The target is UPF0349 protein SLU01_16170, from Bacilli.

Target sequence: MIVVNPIVEFCMSNLANGSQKTLEALEKDPNIDVLEYGCLSYCTKCAEGLYALVNGEVVEADTPEELTERIYQYIEENPLF

Starting antibody Fv, numbered sequentially along each chain: VH: QVQLQESGPGLVKPSETLSLTCTVSGFSVSSYNWHWVRQAPGKGLEWLGVIDSDRDPDYNTPFTSRLTISVDTSKNQFSLKLSSVTAADTAVYYCAREKRRALDHWGQGTLVTVSS VL: EIVLTQSPDFQSVTPKEKVTITCRASQSIGGLRHWYQQKPDQSPKLLIKHLSTLASGIPSRFSGSGSGTDFTLTINSLEAEDAATYYCQQVDDNIVTFGQGTKLEIK

Predicted complex (target, then binder):
């Protein structure tokens, strides 16, 4: 049986700007794969606020609390089958 | 579907250890995070702790010295031990599954009375 | 340590009225926010997850919203079966906090 988890990708620069709390919250979820990279090629977005990629799509927010909730809302609205 | 069933003694003497087991049906206990929550008669919900899929528990601060949560994957169960109980530990004890960080399935609860 | 304070503690409500229950966190931290319903002599049931998403099988008369340290549960056009105690929850890291509960009774 193949288990397909959502993949959430973080940029290390954005983690330093404030998305670290979101990464830590998602790491507690055994059904999400969390990856971090030195650069995701979204340098302009990194300067504008917090973000992550969820299955390759950008999710943005102004605070880590909002980012975490928006990631989960995105996952609920876009289930993998 | 997912079913959670609490089991254990309904009566425990003061100073002894309260021991409960939650039997999980429908999913592997290794695939989710699992919680214990209690409710004293007429009171609100009180979170006790969680054990994650890596068998790494976290406990509510007042219980850190008395509470142990563990997993038995061969029986598809997780368990609670609360040592040195008093009458204040009398409550209905629930086990619950965490999915997407919410408690989406709960057992029916079991009343544990601490009495001499 | 986070404390969730619900308002009101208790409310007696006429059917078909709108009910709003508020939950306030003692401090703003990166956490997830949920609501649970508990009917008498029953286990709690997940009602709303992640602030505003209805759990499976929950009627659309329930809704959730919030910002900052405050979040609300709204019941539009209350029905008799909605008599229950409602709990807010926040999850921060692995730590769970519940509000003290709000009991709704039907007149």
């Amino acid at each position: 049986m193949i288990v397909v988890n959502p993949i959430v990708e973080f940029c290390m620069s954005n983690l330093a700007n404030g998305s670290q709390k979101t990464l830590e919250a998602l790491e507690k979820d055994p059904n999400i794969d969390v990856l971090e990279y030195g650069c995701l090629s979204y340098c302009t977005k990194c300067a504008e606020g917090l973000y992550a990629l969820v299955n390759g799509e950008v999710v943005e927010a102004d605070t880590p609390e909002e980012l975490t909730e928006r990631i989960y809302q995105y996952i609920e609205e876009n289930p993998l089958f | 579907q997912v079913q959670l069933q609490e089991s254990g003694p309904g009566l425990v003497k003061p100073s002894e250890t309260l021991s409960l087991t939650c039997t999980v049906s429908g999913f592997s206990v290794s695939s989710y995070n699992w919680h214990w929550v209690r409710q004293a008669p007429g009171k609100g919900l009180e979170w006790l702790g969680v054990i994650d899929s890596d068998r790494d528990p976290d406990y509510n601060t007042p219980f850190t010295s008395r509470l142990t949560i563990s997993v038995d994957t061969s029986k598809n169960q997780f368990s609670l031990k609360l040592s040195s109980v008093t009458a204040a530990d009398t409550a209905v004890y629930y086990c619950a599954r965490e999915k997407r960080r919410a408690l989406d399935h709960w057992g029916q609860g079991t009343l544990v009375t601490v009495s001499s | 340590e986070i404390v969730l304070t619900q308002s009101p503690d208790f409310q007696s409500v006429t059917p078909k009225e709108k009910v709003t229950i508020t939950c306030r966190a003692s401090q703003s931290i990166g956490g997830l926010r949920h609501w649970y319903q508990q009917k008498p002599d029953q286990s709690p049931k997940l009602l709303i997850k992640h602030l505003s998403t209805l759990a499976s099988g929950i009627p659309s008369r329930f809704s959730g919203s919030g910002s900052g340290t405050d979040f609300t549960l709204t019941i539009n056009s209350l029905e008799a079966e909605d008599a229950a105690t409602y709990y807010c929850q926040q999850v921060d890291d692995n730590i769970v906090t519940f509000g003290q509960g709000t009991k709704l009774e039907i007149k």

All structures and outcomes here are computed predictions, untested by experiment.

## Step 1: VH N33K

VH N33 hydrogen-bonds to the backbone of target K28 and rests against target P30. What does N33K do?

Prediction: A large loss, with no reliable binding pose. A positive charge beside target K28 is probably unwelcome.

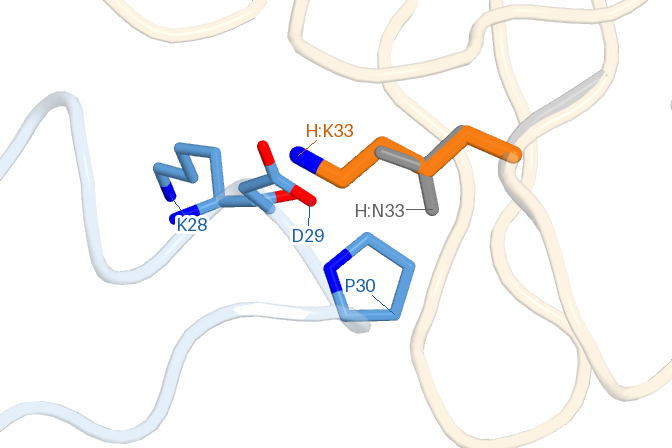
VH N33K overlaid on the earlier pose, with the old side chain gray, the new one orange and target K28, D29 and P30 blue. Here and below, any dashes link polar atoms that lie close in one sampled model; the description keeps to bonds found in a majority of the models.

## Step 2: VL L51F

VL L51 lies against target E69. How does the aromatic replacement L51F fare?

Prediction: It brings a loss and leaves the pose uncertain. The ring may fit this spot less well than leucine.

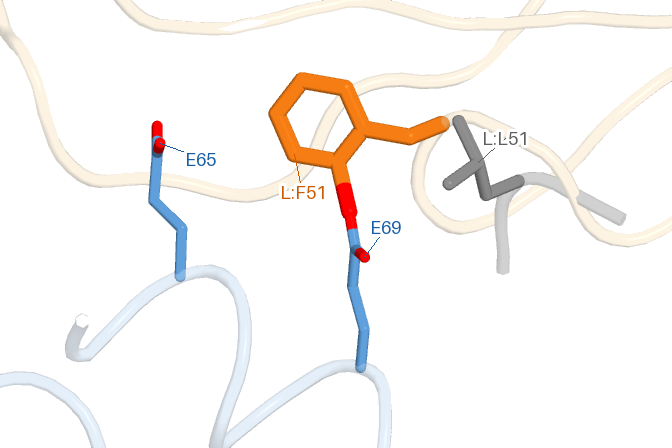
VL L51F with target E65 and E69.

## Step 3: VL K49Y

VL K49, a framework residue, contacts target E76 and forms a salt bridge with it. What follows from K49Y?

Prediction: A loss. No dependable complex emerges, plausibly because neutral tyrosine cannot preserve the charge pair.

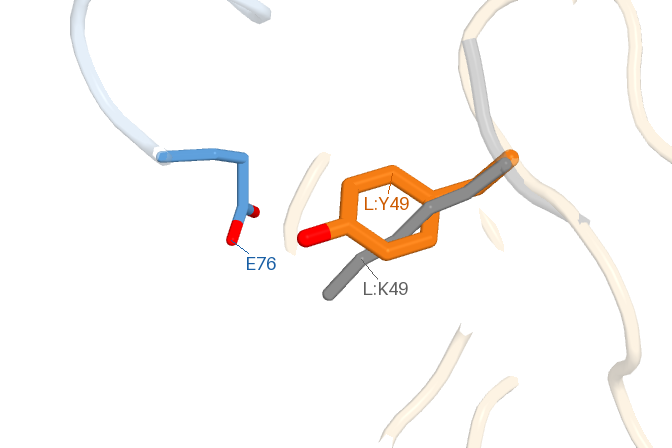
VL K49Y overlaid on the earlier pose, near target E76.

## Step 4: VH N33S and VL R33G

VH N33 meets target K28 and P30, while VL R33 forms a salt bridge with target E69. What if they become serine and glycine?

Prediction: The pair gives a loss and no settled pose. Removing the salt bridge may contribute, but neither replacement is tested alone.

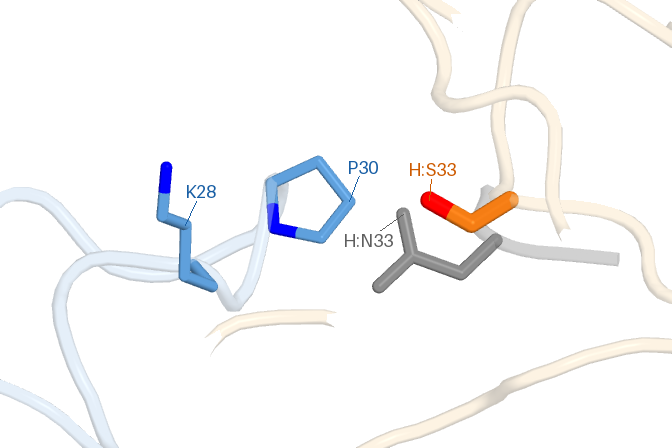
VH N33S with target K28 and P30.

## Step 5: VL D93P and N94T

In CDR-L3, VL D93 forms a salt bridge with target K28, which VL N94 grazes. Where do D93P and N94T take the design?

Prediction: To a large loss, with the contacts unresolved. Proline removes the charge and constrains the backbone, either of which could matter, as could the threonine.

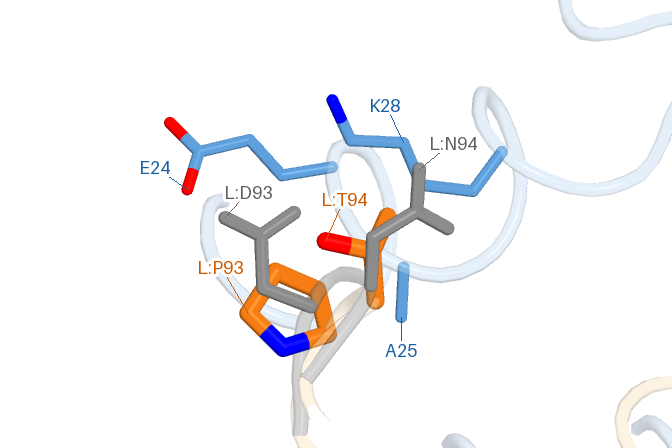
VL D93P and N94T overlaid on the earlier pose, near target E24, A25 and K28.

## Step 6: VL I29E and L32F

In CDR-L1, VL I29 brushes target E65, and VL L32 sits against target helix residues T68, E69 and Y72. What comes of I29E with L32F?

Prediction: The loss is large, and the antibody cannot be placed reliably. Repulsion from target E65 and crowding by the ring are both possible.

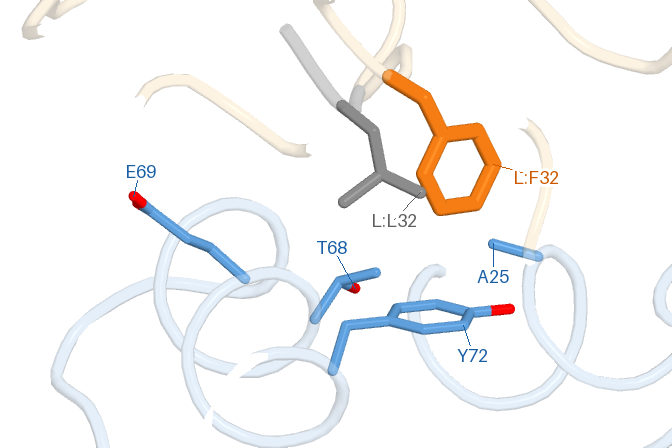
VL L32F with target A25, T68, E69 and Y72.

## Step 7: VL G30K and L32R

VL G30 skims target K21 and E65, and VL L32 contacts target T68, E69 and Y72. How do two positive replacements, G30K and L32R, perform?

Prediction: They cause a large loss, with no clear pose. Despite the nearby glutamates, long charged side chains may fit this surface poorly.

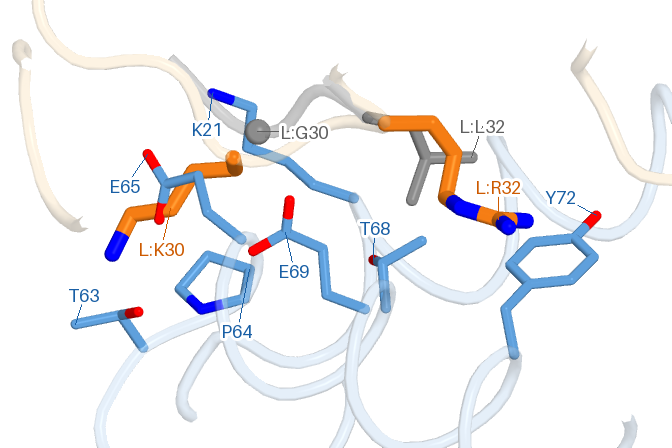
VL G30K and L32R overlaid on the earlier pose, near target K21, E65, T68, E69 and Y72.

## Step 8: VH N33L and VL I29F

VH N33 bonds to the backbone of target K28, and VL I29 just reaches target E65. What happens with leucine and phenylalanine in their places?

Prediction: Essentially no change, so the start remains the current lead. VH L33 only grazes target K28 and P30, and VH R101 stops packing against K28, while VL F29 settles onto target E65. The added contact may offset those lost.

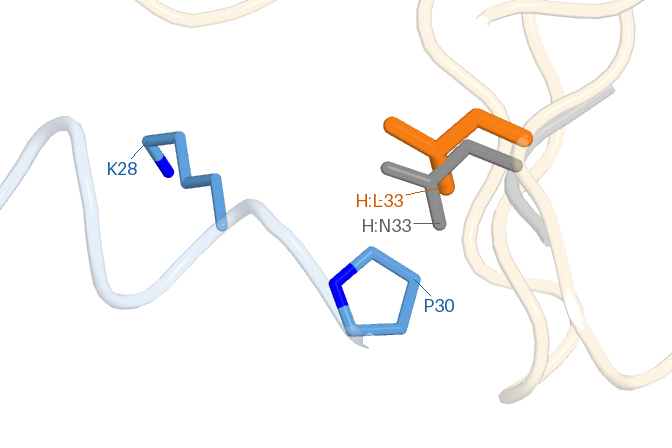
VH N33L with target K28 and P30.

## Step 9: VH N33W

What about N33W alone, replacing the VH asparagine that touches target K28 and P30?

Prediction: A loss, without a trustworthy pose. Tryptophan probably cannot reproduce the small amide's hydrogen-bond geometry.

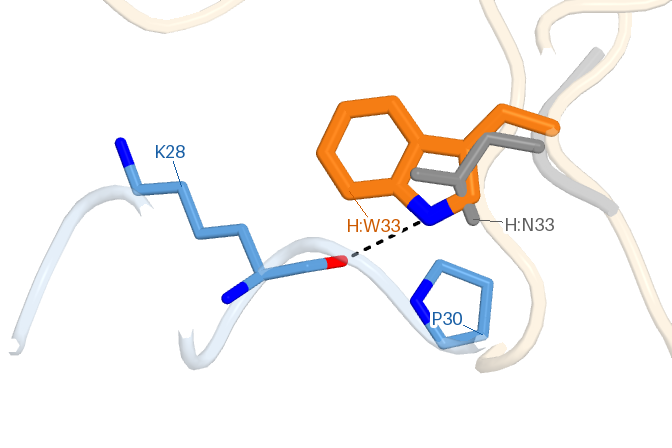
VH N33W with target K28 and P30.

## Step 10: VH N33S and E98Q

VH E98 in CDR-H3 lightly touches target K28, the hydrogen-bond partner of VH N33. What does pairing E98Q with N33S do?

Prediction: A large loss follows, and the interface is undefined. Removing an acid near target K28 may compound the change at VH 33, though the effects cannot be separated.

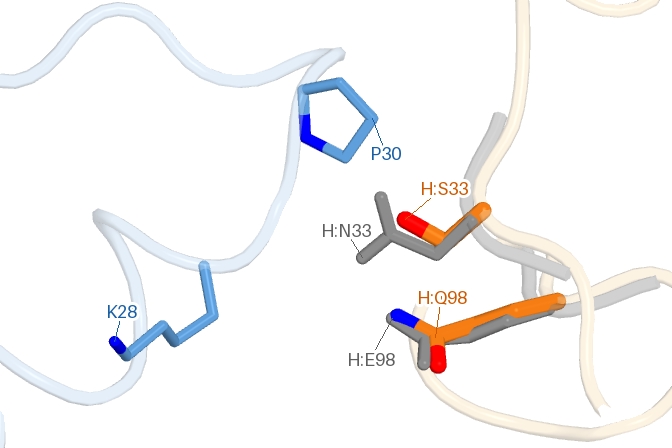
VH N33S and E98Q overlaid on the earlier pose, near target K28 and P30.

## Step 11: VH R101L and VL H50I

VH R101 hydrogen-bonds to the backbone of target A25 and lies along K28, D29 and Y72. VL H50 also meets target Y72 and makes a backbone hydrogen bond with Q73. How do R101L and H50I compare?

Prediction: They yield a loss and an uncertain pose. Aliphatic side chains may be poor substitutes in this partly polar patch.

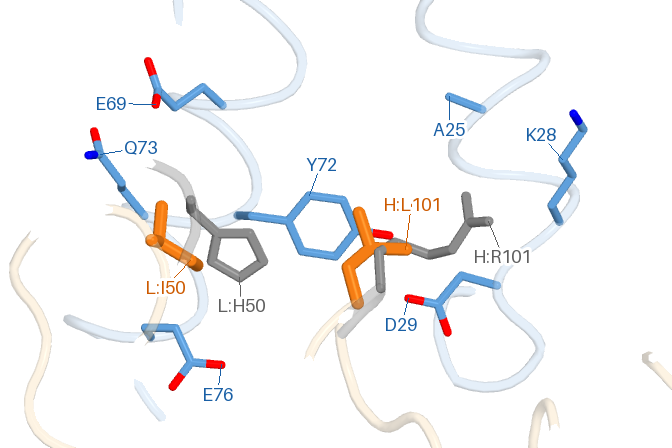
VH R101L and VL H50I with target A25, K28, D29, Y72 and Q73.

## Step 12: VH R101G

What if R101G alone removes the VH side chain that reaches target A25, K28, D29 and Y72?

Prediction: The result is a large loss, with no convincing complex. Glycine presumably gives up those contacts and may loosen CDR-H3.

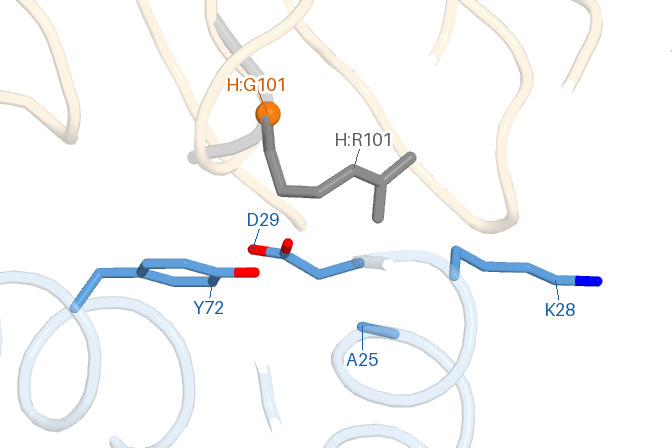
VH R101G overlaid on the earlier pose, near target A25, K28, D29 and Y72.

## Step 13: VL I29V and G31S

VL I29 has a faint contact with target E65, as does VL G31 with target E65 and E69. What is the effect of I29V and G31S?

Prediction: A loss, with the pose in doubt. Such marginal contacts do not explain it, though the loop's shape might change.

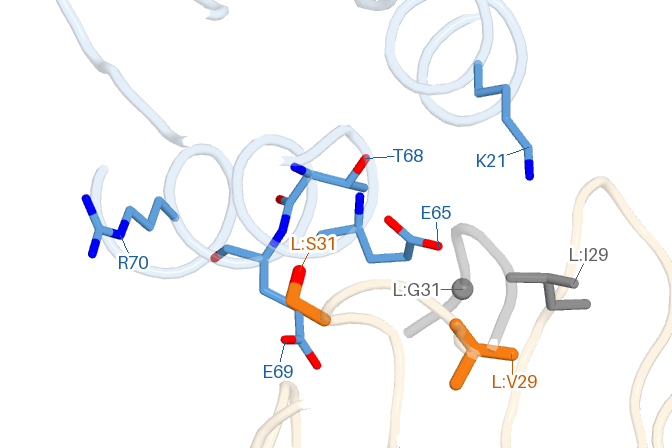
VL I29V and G31S overlaid on the earlier pose, near target K21, E65, T68, E69 and R70.

## Step 14: VH N33Q and VL G30R

VH N33 engages target K28 and P30, while VL G30 brushes target K21 and E65. How does the design respond to N33Q with G30R?

Prediction: With a large loss and no reliable placement. The longer amide may miss its hydrogen bond, or arginine may be repelled by target K21.

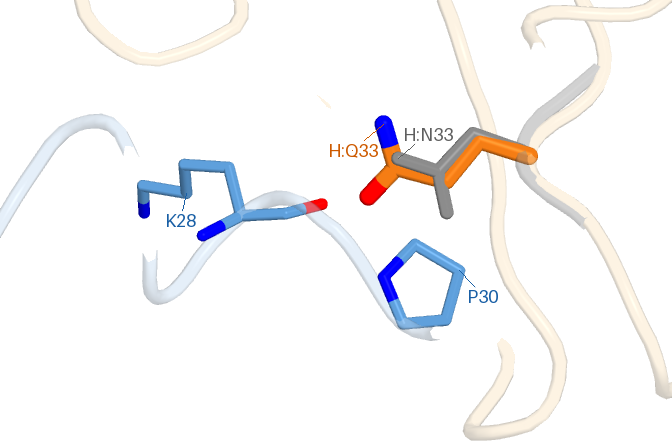
VH N33Q overlaid on the earlier pose, near target K28 and P30.

## Step 15: VL G30I

VL G30 makes only glancing contact with target K21 and E65. What does the branched, hydrophobic replacement G30I do?

Prediction: A gain, making this variant the current lead. VL I30 itself only grazes target E65, but VL I29 now packs against E65 and VH R100 against target P6, while VH R101 loses its packing with target K28. The benefit may be indirect, through a shift in how the antibody sits.

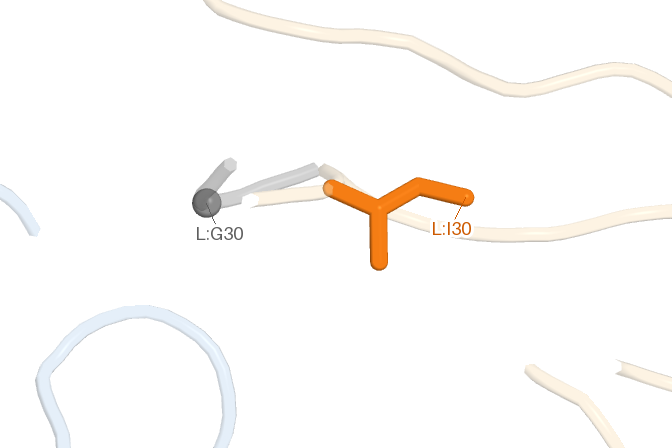
VL G30I, with the old binder overlaid on the new pose.

## Step 16: VH S31N and K99Y

In the current lead, VH S31 makes a backbone hydrogen bond with target N31, and VH K99 has no lasting target contact. What do S31N and K99Y bring?

Prediction: They bring a gain, and both join VL G30I in the current lead. VH N31 keeps the hydrogen bond and VH Y99 leans on target N31, while VH R100 loses its contact with target P6 and its bond to the backbone of target N31. The tyrosine's packing is a plausible cause, but neither replacement is isolated.

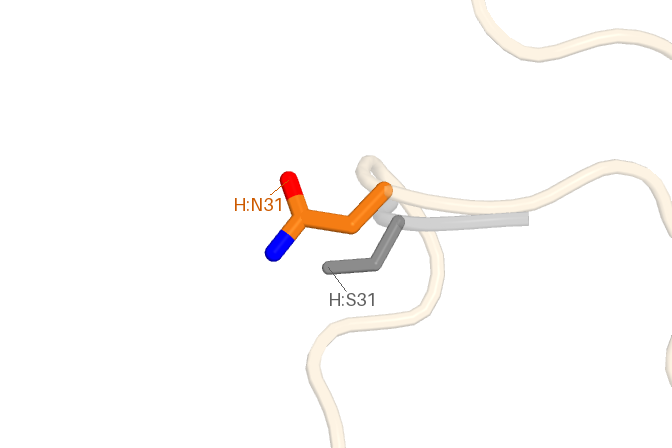
Close-up of VH S31N.

## Step 17: VH R100Y and VL L32I

VH R100 rests on target Y72 and I75 and forms a salt bridge with E76. VL L32 touches target T68, E69 and Y72. What follows from R100Y with L32I?

Prediction: A gain, and both are kept. VH Y100 nestles among target P6, N31, I32, Y72 and I75, while VL I32 retains target T68 and Y72. VL I30 adds packing with target T68, and VL N94 takes over from VL D93 in packing against target K28. Broader packing may outweigh the lost salt bridge, the lost contact of VL T53 with target E76, and the approach of VH E98 to the like-charged target D29. Each replacement's share is unknown.

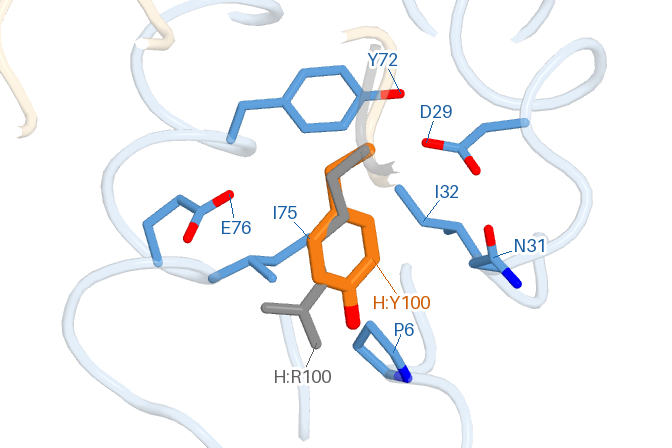
VH R100Y with target P6, D29, N31, I32, Y72, I75 and E76.

## What does this target want?

The best design carries VH S31N, K99Y and R100Y with VL G30I and L32I, a large predicted gain over the start, and its interface is confidently modelled.

Final sequences: VH: QVQLQESGPGLVKPSETLSLTCTVSGFSVSNYNWHWVRQAPGKGLEWLGVIDSDRDPDYNTPFTSRLTISVDTSKNQFSLKLSSVTAADTAVYYCAREYYRALDHWGQGTLVTVSS VL: EIVLTQSPDFQSVTPKEKVTITCRASQSIIGIRHWYQQKPDQSPKLLIKHLSTLASGIPSRFSGSGSGTDFTLTINSLEAEDAATYYCQQVDDNIVTFGQGTKLEIK

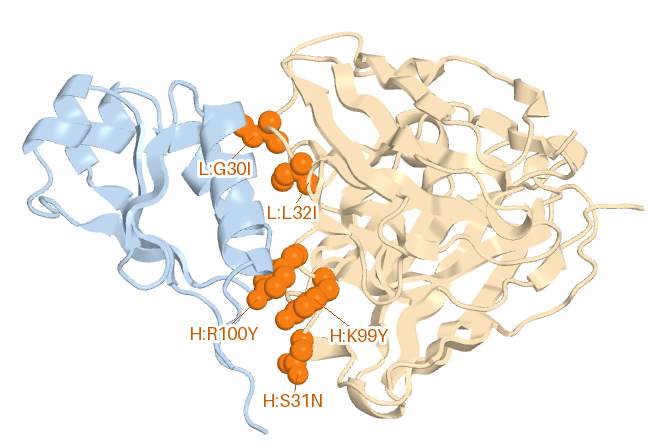
The final complex, with the target pale blue, the binder pale orange and side chains that differ from the start as orange spheres.

In VH, the predictions favor tyrosines at 99 and 100, both against target loop residue N31 and the second also reaching the helix at Y72 and I75. They favor keeping VH R101 along target K28, D29 and Y72, and VH N33 bonded to the backbone of target K28, although leucine is tolerated there alongside VL I29F.

In VL, they favor aliphatic side chains at 30 and 32. In the final model, VL I30 lies against target K21, A25, P64, E65 and T68, and VL I32 against target T68 and Y72. Complementary charges surround this packing: VL R33 with target E69, VL K49 with target E76, and VL D93 with target K28.

The predictions disfavor lysine or tryptophan at VH 33, glycine at VH 101, tyrosine at VL 49 and phenylalanine at VL 51. On the less certain evidence of paired replacements, they also argue against giving up the salt bridges at VL 33 and 93, or placing charges at VL 29, 30 and 32.